User: I have a nanobody designed against an ABC transporter permease from Priestia megaterium, or possibly one domain of it.

Target: MRMNKIDRHKERMITIKKDGVYSLVATIGFLPNDTTVDYRARVEIRVNGTAVIAIDNDFFGGNTIFVNVVSVSTIYNLEKGDRVEVFAESNVDGTIVTTENVSHFEAARFPSPSE

Starting nanobody: QVQLVESGGGLVQAGGSLRLSCAASGSVGIILNYGWYRQAPGKQRELVAAINILGNTEYADSVKGRFTISRDNAKNTVYLQMNSLKPGDTAVYYCNLIELKNSRRGEYWGQGTQVTVSS

In silico complex, binder last:
């Protein structure tokens, strides 16, 4: 997936199979096409297309070919059938870095003592 | 934590060569970027060379064609091959590493290694 200016791009979506409390982590690695300009990048975790349950919007200075990352994490109650999606957006064009699991989305359900 | 250990610095005659190495040890995540910086007395630290996880490289104008950055991912090590050295290259050289671990960015610096180029 490529990040375009001021567009939201769905990076990954999962459908919840069991009610519970979840640890959710999303990371987007980004390299702008023009490495000489300042830019911003945002990542969001959304539930059912509308509820933003975690957001981070970071500002990065230009000047080199460094890959930058934006990450969010949260703990959230989810129900069976909930759709959890990662959206990514930047004000510049660039490449989402997918090698080596740099960009990823993880969800883990906390165990319950009664289970 | 990550520790960076630089080696390969020293005294060399102008026109000579040195190869700097910087090995990352400890619990290292995904290394996004390496950088070599240098700082001469009374001057600001400057980026000399950089290499990212995609293999892209960038060099300061003053070293282009003479210095080469490379990485060995199996050893978590970055190198700086320095050829045709000039007295103006005299500086303390620092290794920089930017990692991704547990979805968090970490930045680490080496202690520096002295390079002295005699005329």
């Amino acid at each position: 997936m490529r990040m375009n200016k001021i567009d939201r791009h769905k990076e990954r979506m999962i459908t919840i199979k069991k009610d519970g409390v979840y640890s959710l982590v999303a990371t987007i690695g980004f390299l702008p096409n023009d490495t000489t300009v300042d830019y911003r990048a945002r990542v969001e975790i959304r539930v059912n297309g509308t509820a933003v349950i975690a957001i981070d919007n970071d500002f990065f200075g230009g000047n080199t070919i460094f890959v930058n990352v934006v990450s969010v994490s949260t703990i959230y109650n989810l129900e069976k059938g909930d759709r959890v999606e990662v959206f990514a957006e930047s004000n510049v064009d660039g490449t989402i870095v997918t090698t080596e699991n740099v960009s990823h989305f993880e969800a883990a359900r906390f165990p319950s003592p009664s289970e | 934590q990550v520790q960076l250990v630089e080696s390969g610095g020293g005294l060399v005659q102008a026109g000579g060569s040195l190869r700097l190495s910087c090995a990352a040890s400890g619990s290292v995540g995904i290394i996004l970027n390496y950088g070599w910086y240098r700082q001469a007395p009374g001057k600001q630290r400057e980026l000399v060379a950089a290499i990212n996880i995609l293999g892209n490289t960038e060099y300061a104008d003053s070293v282009k064609g003479r210095f080469t950055i490379s990485r060995d991912n199996a050893k978590n090590t970055v190198y700086l091959q320095m050829n045709s050295l000039k007295p103006g290259d005299t500086a303390v050289y620092y290794c920089n590493l930017i990692e991704l671990k547990n979805s968090r960015r970490g930045e680490y610096w080496g202690q520096g290694t002295q390079v002295t180029v005699s005329s």

How does it sit?

Expert: All three CDRs meet a largely hydrophobic surface of loops and strands. Numbering each chain sequentially, CDR1 and CDR2 grip the target's Ile65–Val67 loop and reach its Val97–Val102 stretch, while CDR3 extends onto strands bearing Thr27, Val69, Ser71 and His104. The structures and effects here come from a structural model: they are plausible predictions, unverified by experiment.

User: What does Leu32His/Leu100Tyr do? Both leucines rest on the target's Val69 and Val102, and Leu100 also meets its Thr27.

Expert: Predicted affinity decreases sharply, and no reliable pose emerges. Polar rings probably suit this valine patch less than leucines do, though either replacement could be responsible.

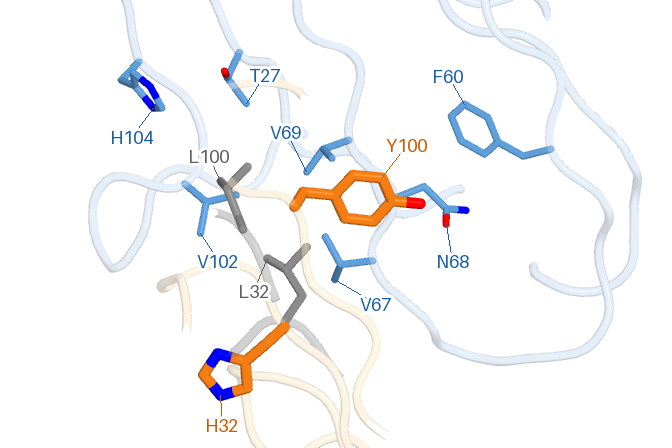
Leu32His/Leu100Tyr overlaid on the earlier pose near target Thr27, Val69 and Val102, with old side chains gray, new ones orange and target residues blue. Here and below, any dashes link polar atoms that lie close in one sampled model; the text counts only contacts that most of the models share.

User: And Asn33Thr/Asn56Tyr? Asn33 lies against target Phe66 and hydrogen-bonds to the Val67 backbone, while Asn56 touches target Ile65.

Expert: This design ranks far worse, and its placement is uncertain. Threonine may be too short to keep the backbone bond, but the bulky tyrosine could also contribute.

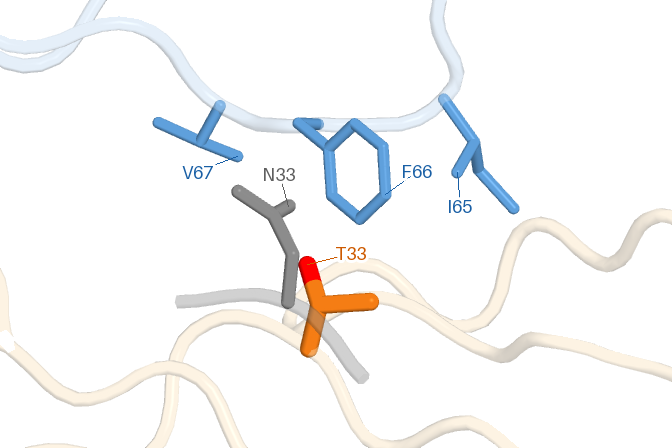
Asn33Thr beside target Ile65, Phe66 and Val67.

User: How about Leu32Arg/Glu58Ser/Ile98Lys? Leu32 covers target Val69 and Val102, Glu58 bonds to the target's Ile65 backbone, and Ile98 meets its Phe66.

Expert: Predicted binding is much weaker, with no dependable pose. Two charges replace hydrophobic contacts, which is probably costly, and serine may not reach the backbone.

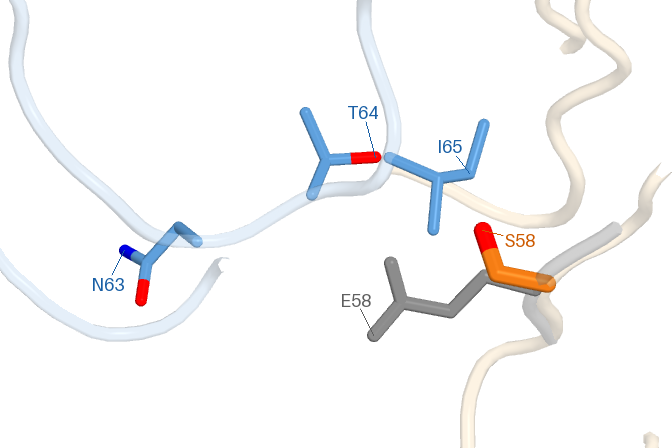
Glu58Ser overlaid on the earlier pose near target Thr64 and Ile65.

User: What about Leu54Thr, where the leucine leans on target Val97?

Expert: That alone is predicted to diminish binding greatly. The model cannot settle on an arrangement, suggesting that Val97 needs a longer, more hydrophobic partner than threonine.

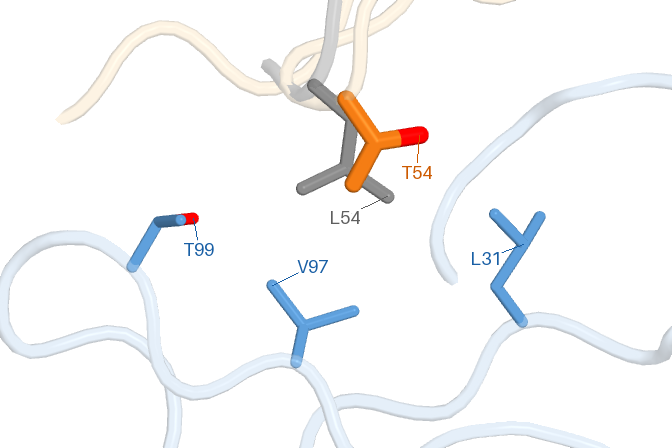
Leu54Thr near target Leu31, Val97 and Thr99.

User: Ile30 sits against target Glu100. What happens with Ile30Leu?

Expert: It ranks worse, so the starting design remains the baseline. Leucine keeps Glu100, and both it and binder Ile53 gain contact with target Val102. Those added contacts don't explain the decline.

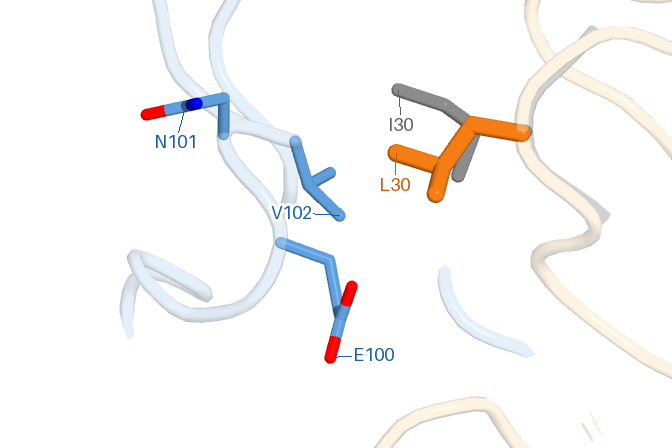
Ile30Leu beside target Glu100 and Val102.

User: And Tyr34Thr/Ile98Trp? Tyr34 only grazes target Phe66, while Ile98 presses against it.

Expert: Predicted affinity increases, and this becomes the baseline. Trp98 keeps the Phe66 contact, while Thr34 has no steady target partner. The broad indole may cover the phenyl ring better, with threonine perhaps making room, but this design cannot separate their effects.

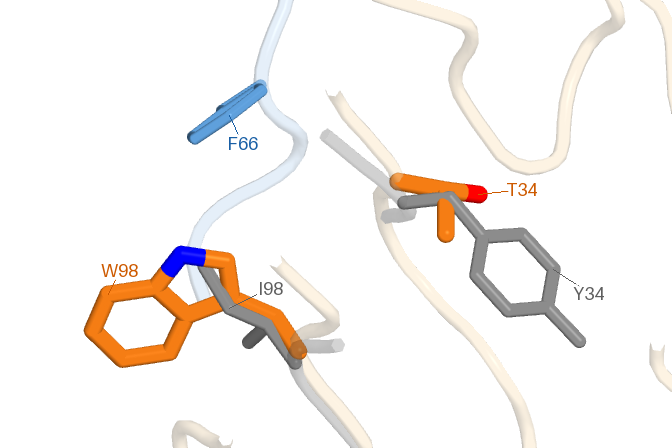
Tyr34Thr/Ile98Trp around target Phe66.

User: What does Ile30Leu/Ile51Leu/Glu58Asp do? In this baseline, Ile30 touches target Val102 and Ile51 brushes target Ile65. Glu58 lies along target Thr64 and Ile65, bonding to the latter's backbone.

Expert: The combination ranks better, and all three carry forward. Leu30 meets Glu100 and Val102, Leu51 still only brushes Ile65, and Asp58 hydrogen-bonds to Thr64. The shorter acid may suit that partner, but no replacement earns individual credit, and Ile30Leu alone ranks worse in the starting design.

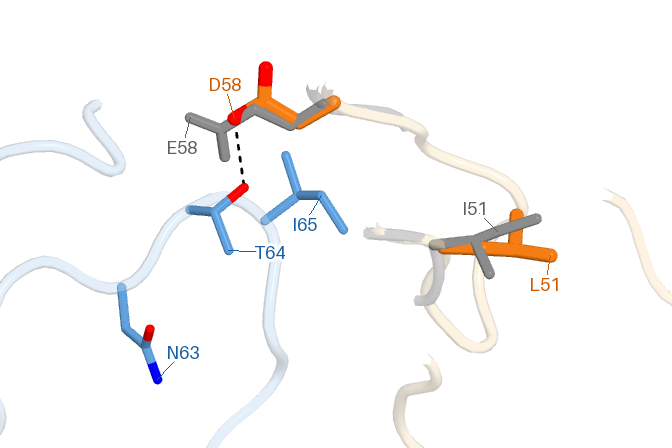
Ile51Leu and Glu58Asp near target Thr64 and Ile65.

User: How does Asn33His fare? Asn33 still touches target Phe66 and bonds to the Val67 backbone.

Expert: Predicted affinity decreases steeply, and the pose becomes unreliable. Histidine can hydrogen-bond too, but its ring probably cannot reproduce the small amide's fit against this loop.

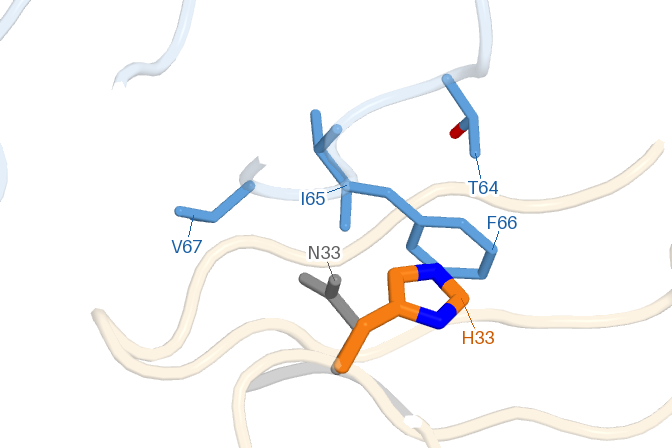
Asn33His overlaid on the earlier pose by target Phe66 and Val67.

User: And Thr57Asn, where threonine skims target Ile65?

Expert: Predicted binding is essentially unchanged, so Thr57 stays. Asparagine skims Ile65 too, and this peripheral position seems to accept either small polar residue.

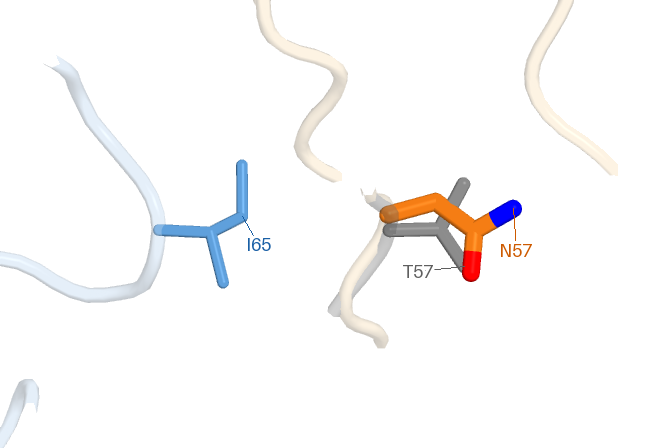
Thr57Asn near target Ile65.

User: Arg105 makes only slight contact with target Val69. What about Arg105Val?

Expert: It is predicted to boost binding and joins the baseline. Val105 nestles against Val69, and binder Ser103 gains packing against target Thr27. A compact hydrophobic side chain probably suits this surface better than a long, charged one.

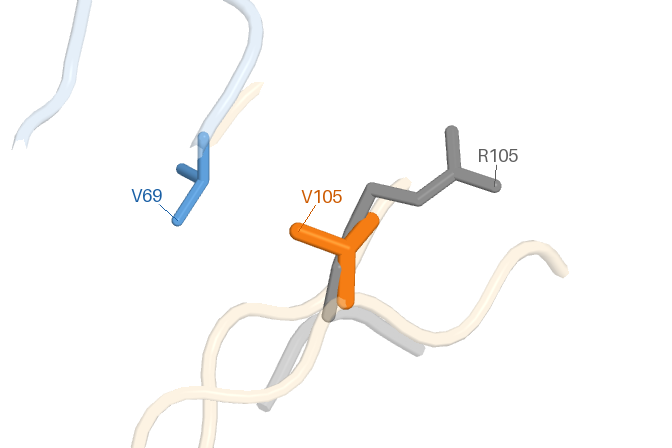
Arg105Val beside target Val69.

User: What if Thr34Tyr restores the original residue? Thr34 now lightly touches target Phe66.

Expert: The design ranks worse, supporting Thr34 in this background. Tyrosine also scarcely reaches Phe66, but other contacts shift. Binder Leu100 trades target Val69 for Thr27, Ser103 loses its Thr27 packing, and Asp58 gains target Ile65. The ring may act indirectly by displacing CDR3.

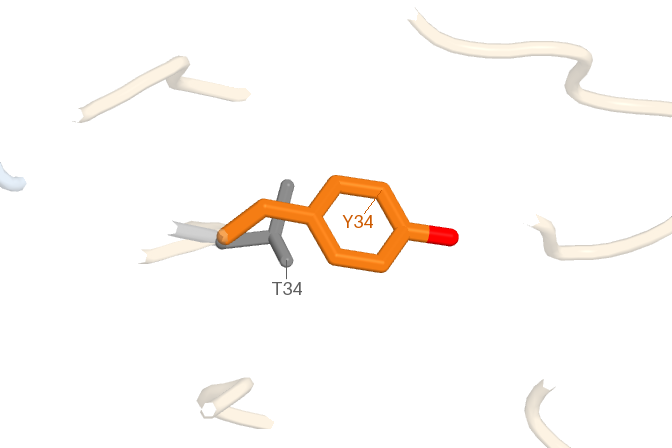
Thr34Tyr, with no target residue close enough to be drawn.

User: How about Leu32Ile/Asp58Glu/Leu100Lys? Leu32 now rests on target Val67 and Val102, Asp58 bonds to target Thr64, and Leu100 covers target Val69 and Val102.

Expert: Predicted binding is weaker. Glu58 keeps the Thr64 bond, and Lys100 keeps both valines while adding a bond to target His104. However, Ile32 only grazes Val67, Val69 and Val102, and binder Ser103 loses its packing on target Thr27. Looser packing may outweigh the new bond.

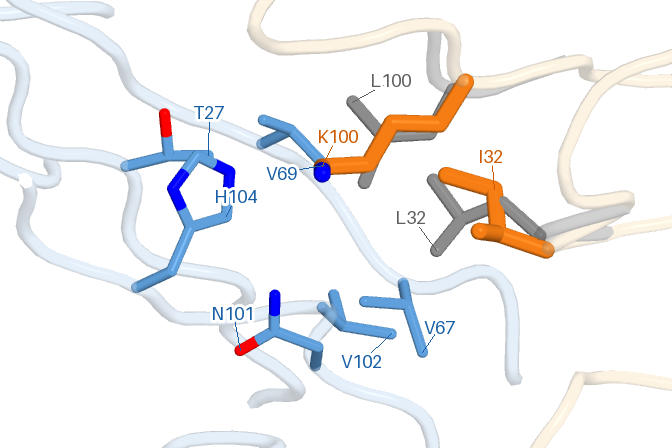
Leu32Ile/Leu100Lys near target Val67, Val69, Val102 and His104.

User: And Ile53Trp? The isoleucine sits against target Thr99 and Glu100.

Expert: It ranks much worse, leaving no trustworthy pose. Tryptophan is probably too bulky to fit beside this target loop.

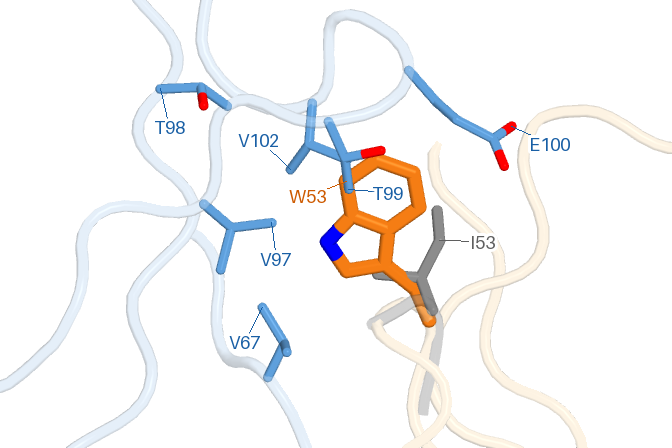
Ile53Trp overlaid on the earlier pose near target Thr99 and Glu100.

User: What does Asn52Pro/Leu54Gly do? Asn52 touches target Ile65 and Val67 and bonds to the Ile65 backbone, while Leu54 meets target Val97.

Expert: The pair is predicted to diminish binding severely, and the model finds no convincing placement. Proline lacks the bonding amide and glycine removes the Val97 partner. Either could also reshape CDR2.

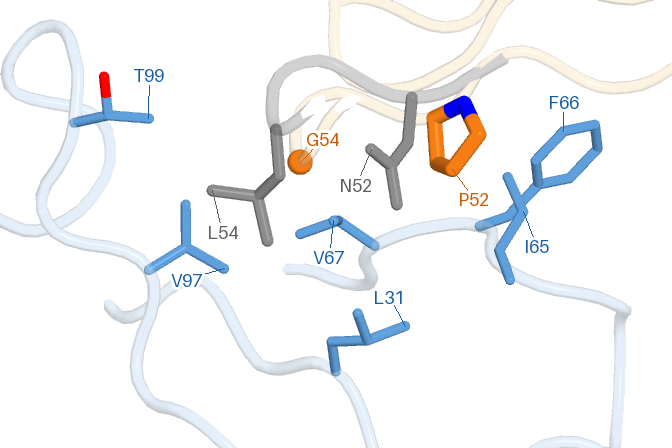
Asn52Pro/Leu54Gly overlaid on the earlier pose near target Ile65, Val67 and Val97.

User: What about Asn33Gln/Asn96Glu? Asn33 holds target Phe66 and the Val67 backbone, and Asn96 grazes Phe66.

Expert: Predicted affinity decreases greatly, with the pose unresolved. Glutamine's extra carbon may misplace the amide, while glutamate brings a charge close to a hydrophobic ring.

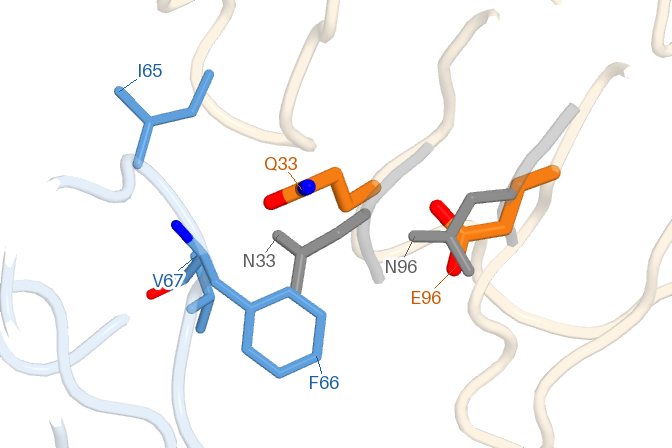
Asn33Gln/Asn96Glu by target Phe66 and Val67.

User: And Asn33Ser/Leu51Asp/Ile53Lys? Asn33 has those same contacts, Leu51 brushes target Ile65 and Phe66, and Ile53 meets target Thr99 and Glu100.

Expert: This ranks far below the baseline, without a credible pose. Serine may fall short of the Val67 backbone, and aspartate may disturb CDR2's base. Any attraction between lysine and Glu100 apparently fails to compensate.

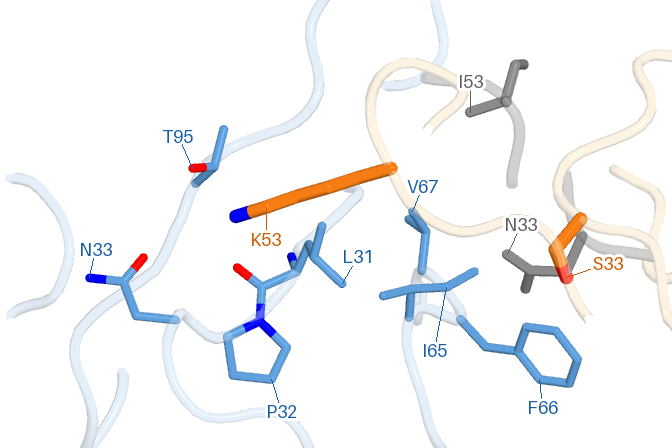
Asn33Ser and Ile53Lys overlaid on the earlier pose near target Ile65, Phe66 and Val67.

User: How does Thr57Trp/Asn96Leu/Ser103Asn fare? Thr57 skims target Ile65, and Asn96 skims target Phe66. Ser103 packs against target Thr27, hydrogen-bonds to it and His104, and bonds through its backbone to target Ser71.

Expert: Predicted binding is weaker. Trp57 still only skims Ile65, and Leu96 now presses on Phe66. Asn103 keeps all the bonds but packs against target Val25 instead of Thr27. These contacts offer no clear cause for the decline.

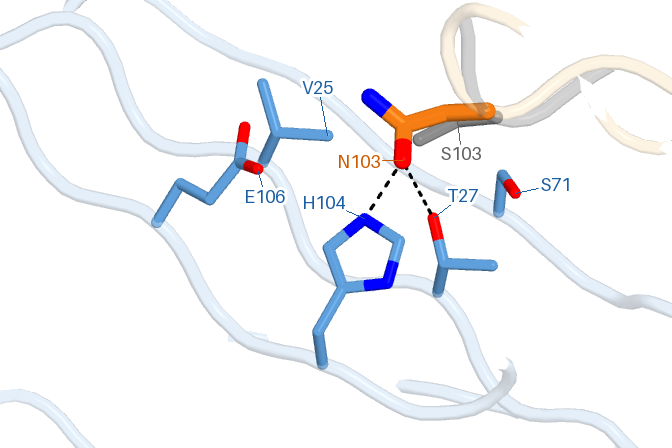
Ser103Asn among target Val25, Thr27, Ser71 and His104.

User: What about Leu51Ile/Asn56Asp/Trp98Ile? Leu51 brushes target Ile65 and Phe66, Asn56 rests on Ile65, and Trp98 on Phe66.

Expert: Predicted affinity decreases markedly, and no firm pose remains. The starting design has a defined pose with both isoleucines, so suspicion falls on the new charge beside Ile65. Losing tryptophan could also matter more now that position 34 is small.

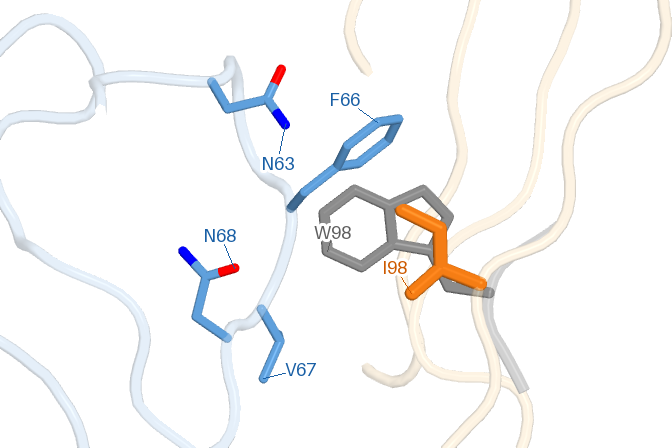
Trp98Ile overlaid on the earlier pose near target Phe66.

User: Which design comes out best overall?

Expert: The one carrying Ile30Leu/Tyr34Thr/Ile51Leu/Glu58Asp/Ile98Trp/Arg105Val. It ranks far better than the start, and its predicted interface is confident.

Final nanobody: QVQLVESGGGLVQAGGSLRLSCAASGSVGLILNTGWYRQAPGKQRELVAALNILGNTDYADSVKGRFTISRDNAKNTVYLQMNSLKPGDTAVYYCNLWELKNSRVGEYWGQGTQVTVSS

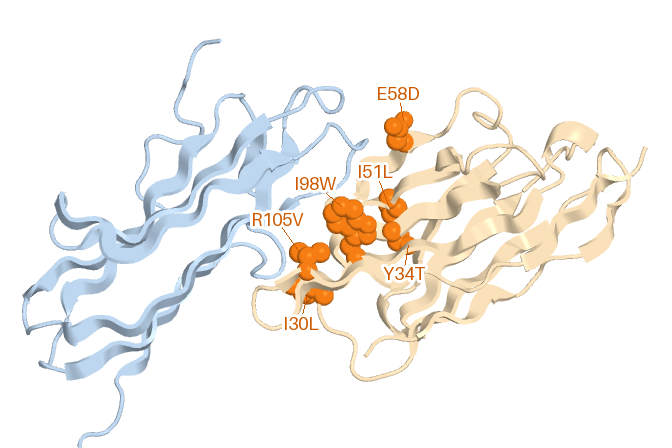
The whole final complex, with the target pale blue, the binder pale orange and side chains that differ from the start as orange spheres.

User: So what does this target want from a binder?

Expert: The predictions favor hydrophobic cover held in place by precise hydrogen bonds. At the target's Thr64–Val67 loop, binder Asn33 and Asn52 bond to the backbone, Asp58 bonds to Thr64, and framework Leu47, Ala50, Asn56 and Trp98 supply packing. Every design replacing Asn33 ranks far worse, though only histidine is tested alone.

The target's valines favor aliphatic partners: binder Leu32 on Val67 and Val102, Leu54 on Val97, Leu100 on Val69 and Val102, and Val105 on Val69. Binder Leu30 and Ile53 flank target Glu100, and the small, polar Ser103 links CDR3 to target Thr27, Ser71 and His104.

Single replacements support valine over arginine at binder position 105 and threonine over tyrosine at 34, and argue against tryptophan at 53 or threonine at 54. Support for Leu30, Leu51, Asp58 and Trp98 comes only from combinations, as does the warning against charges beside hydrophobic target residues. Added contacts alone do not ensure stronger predicted binding.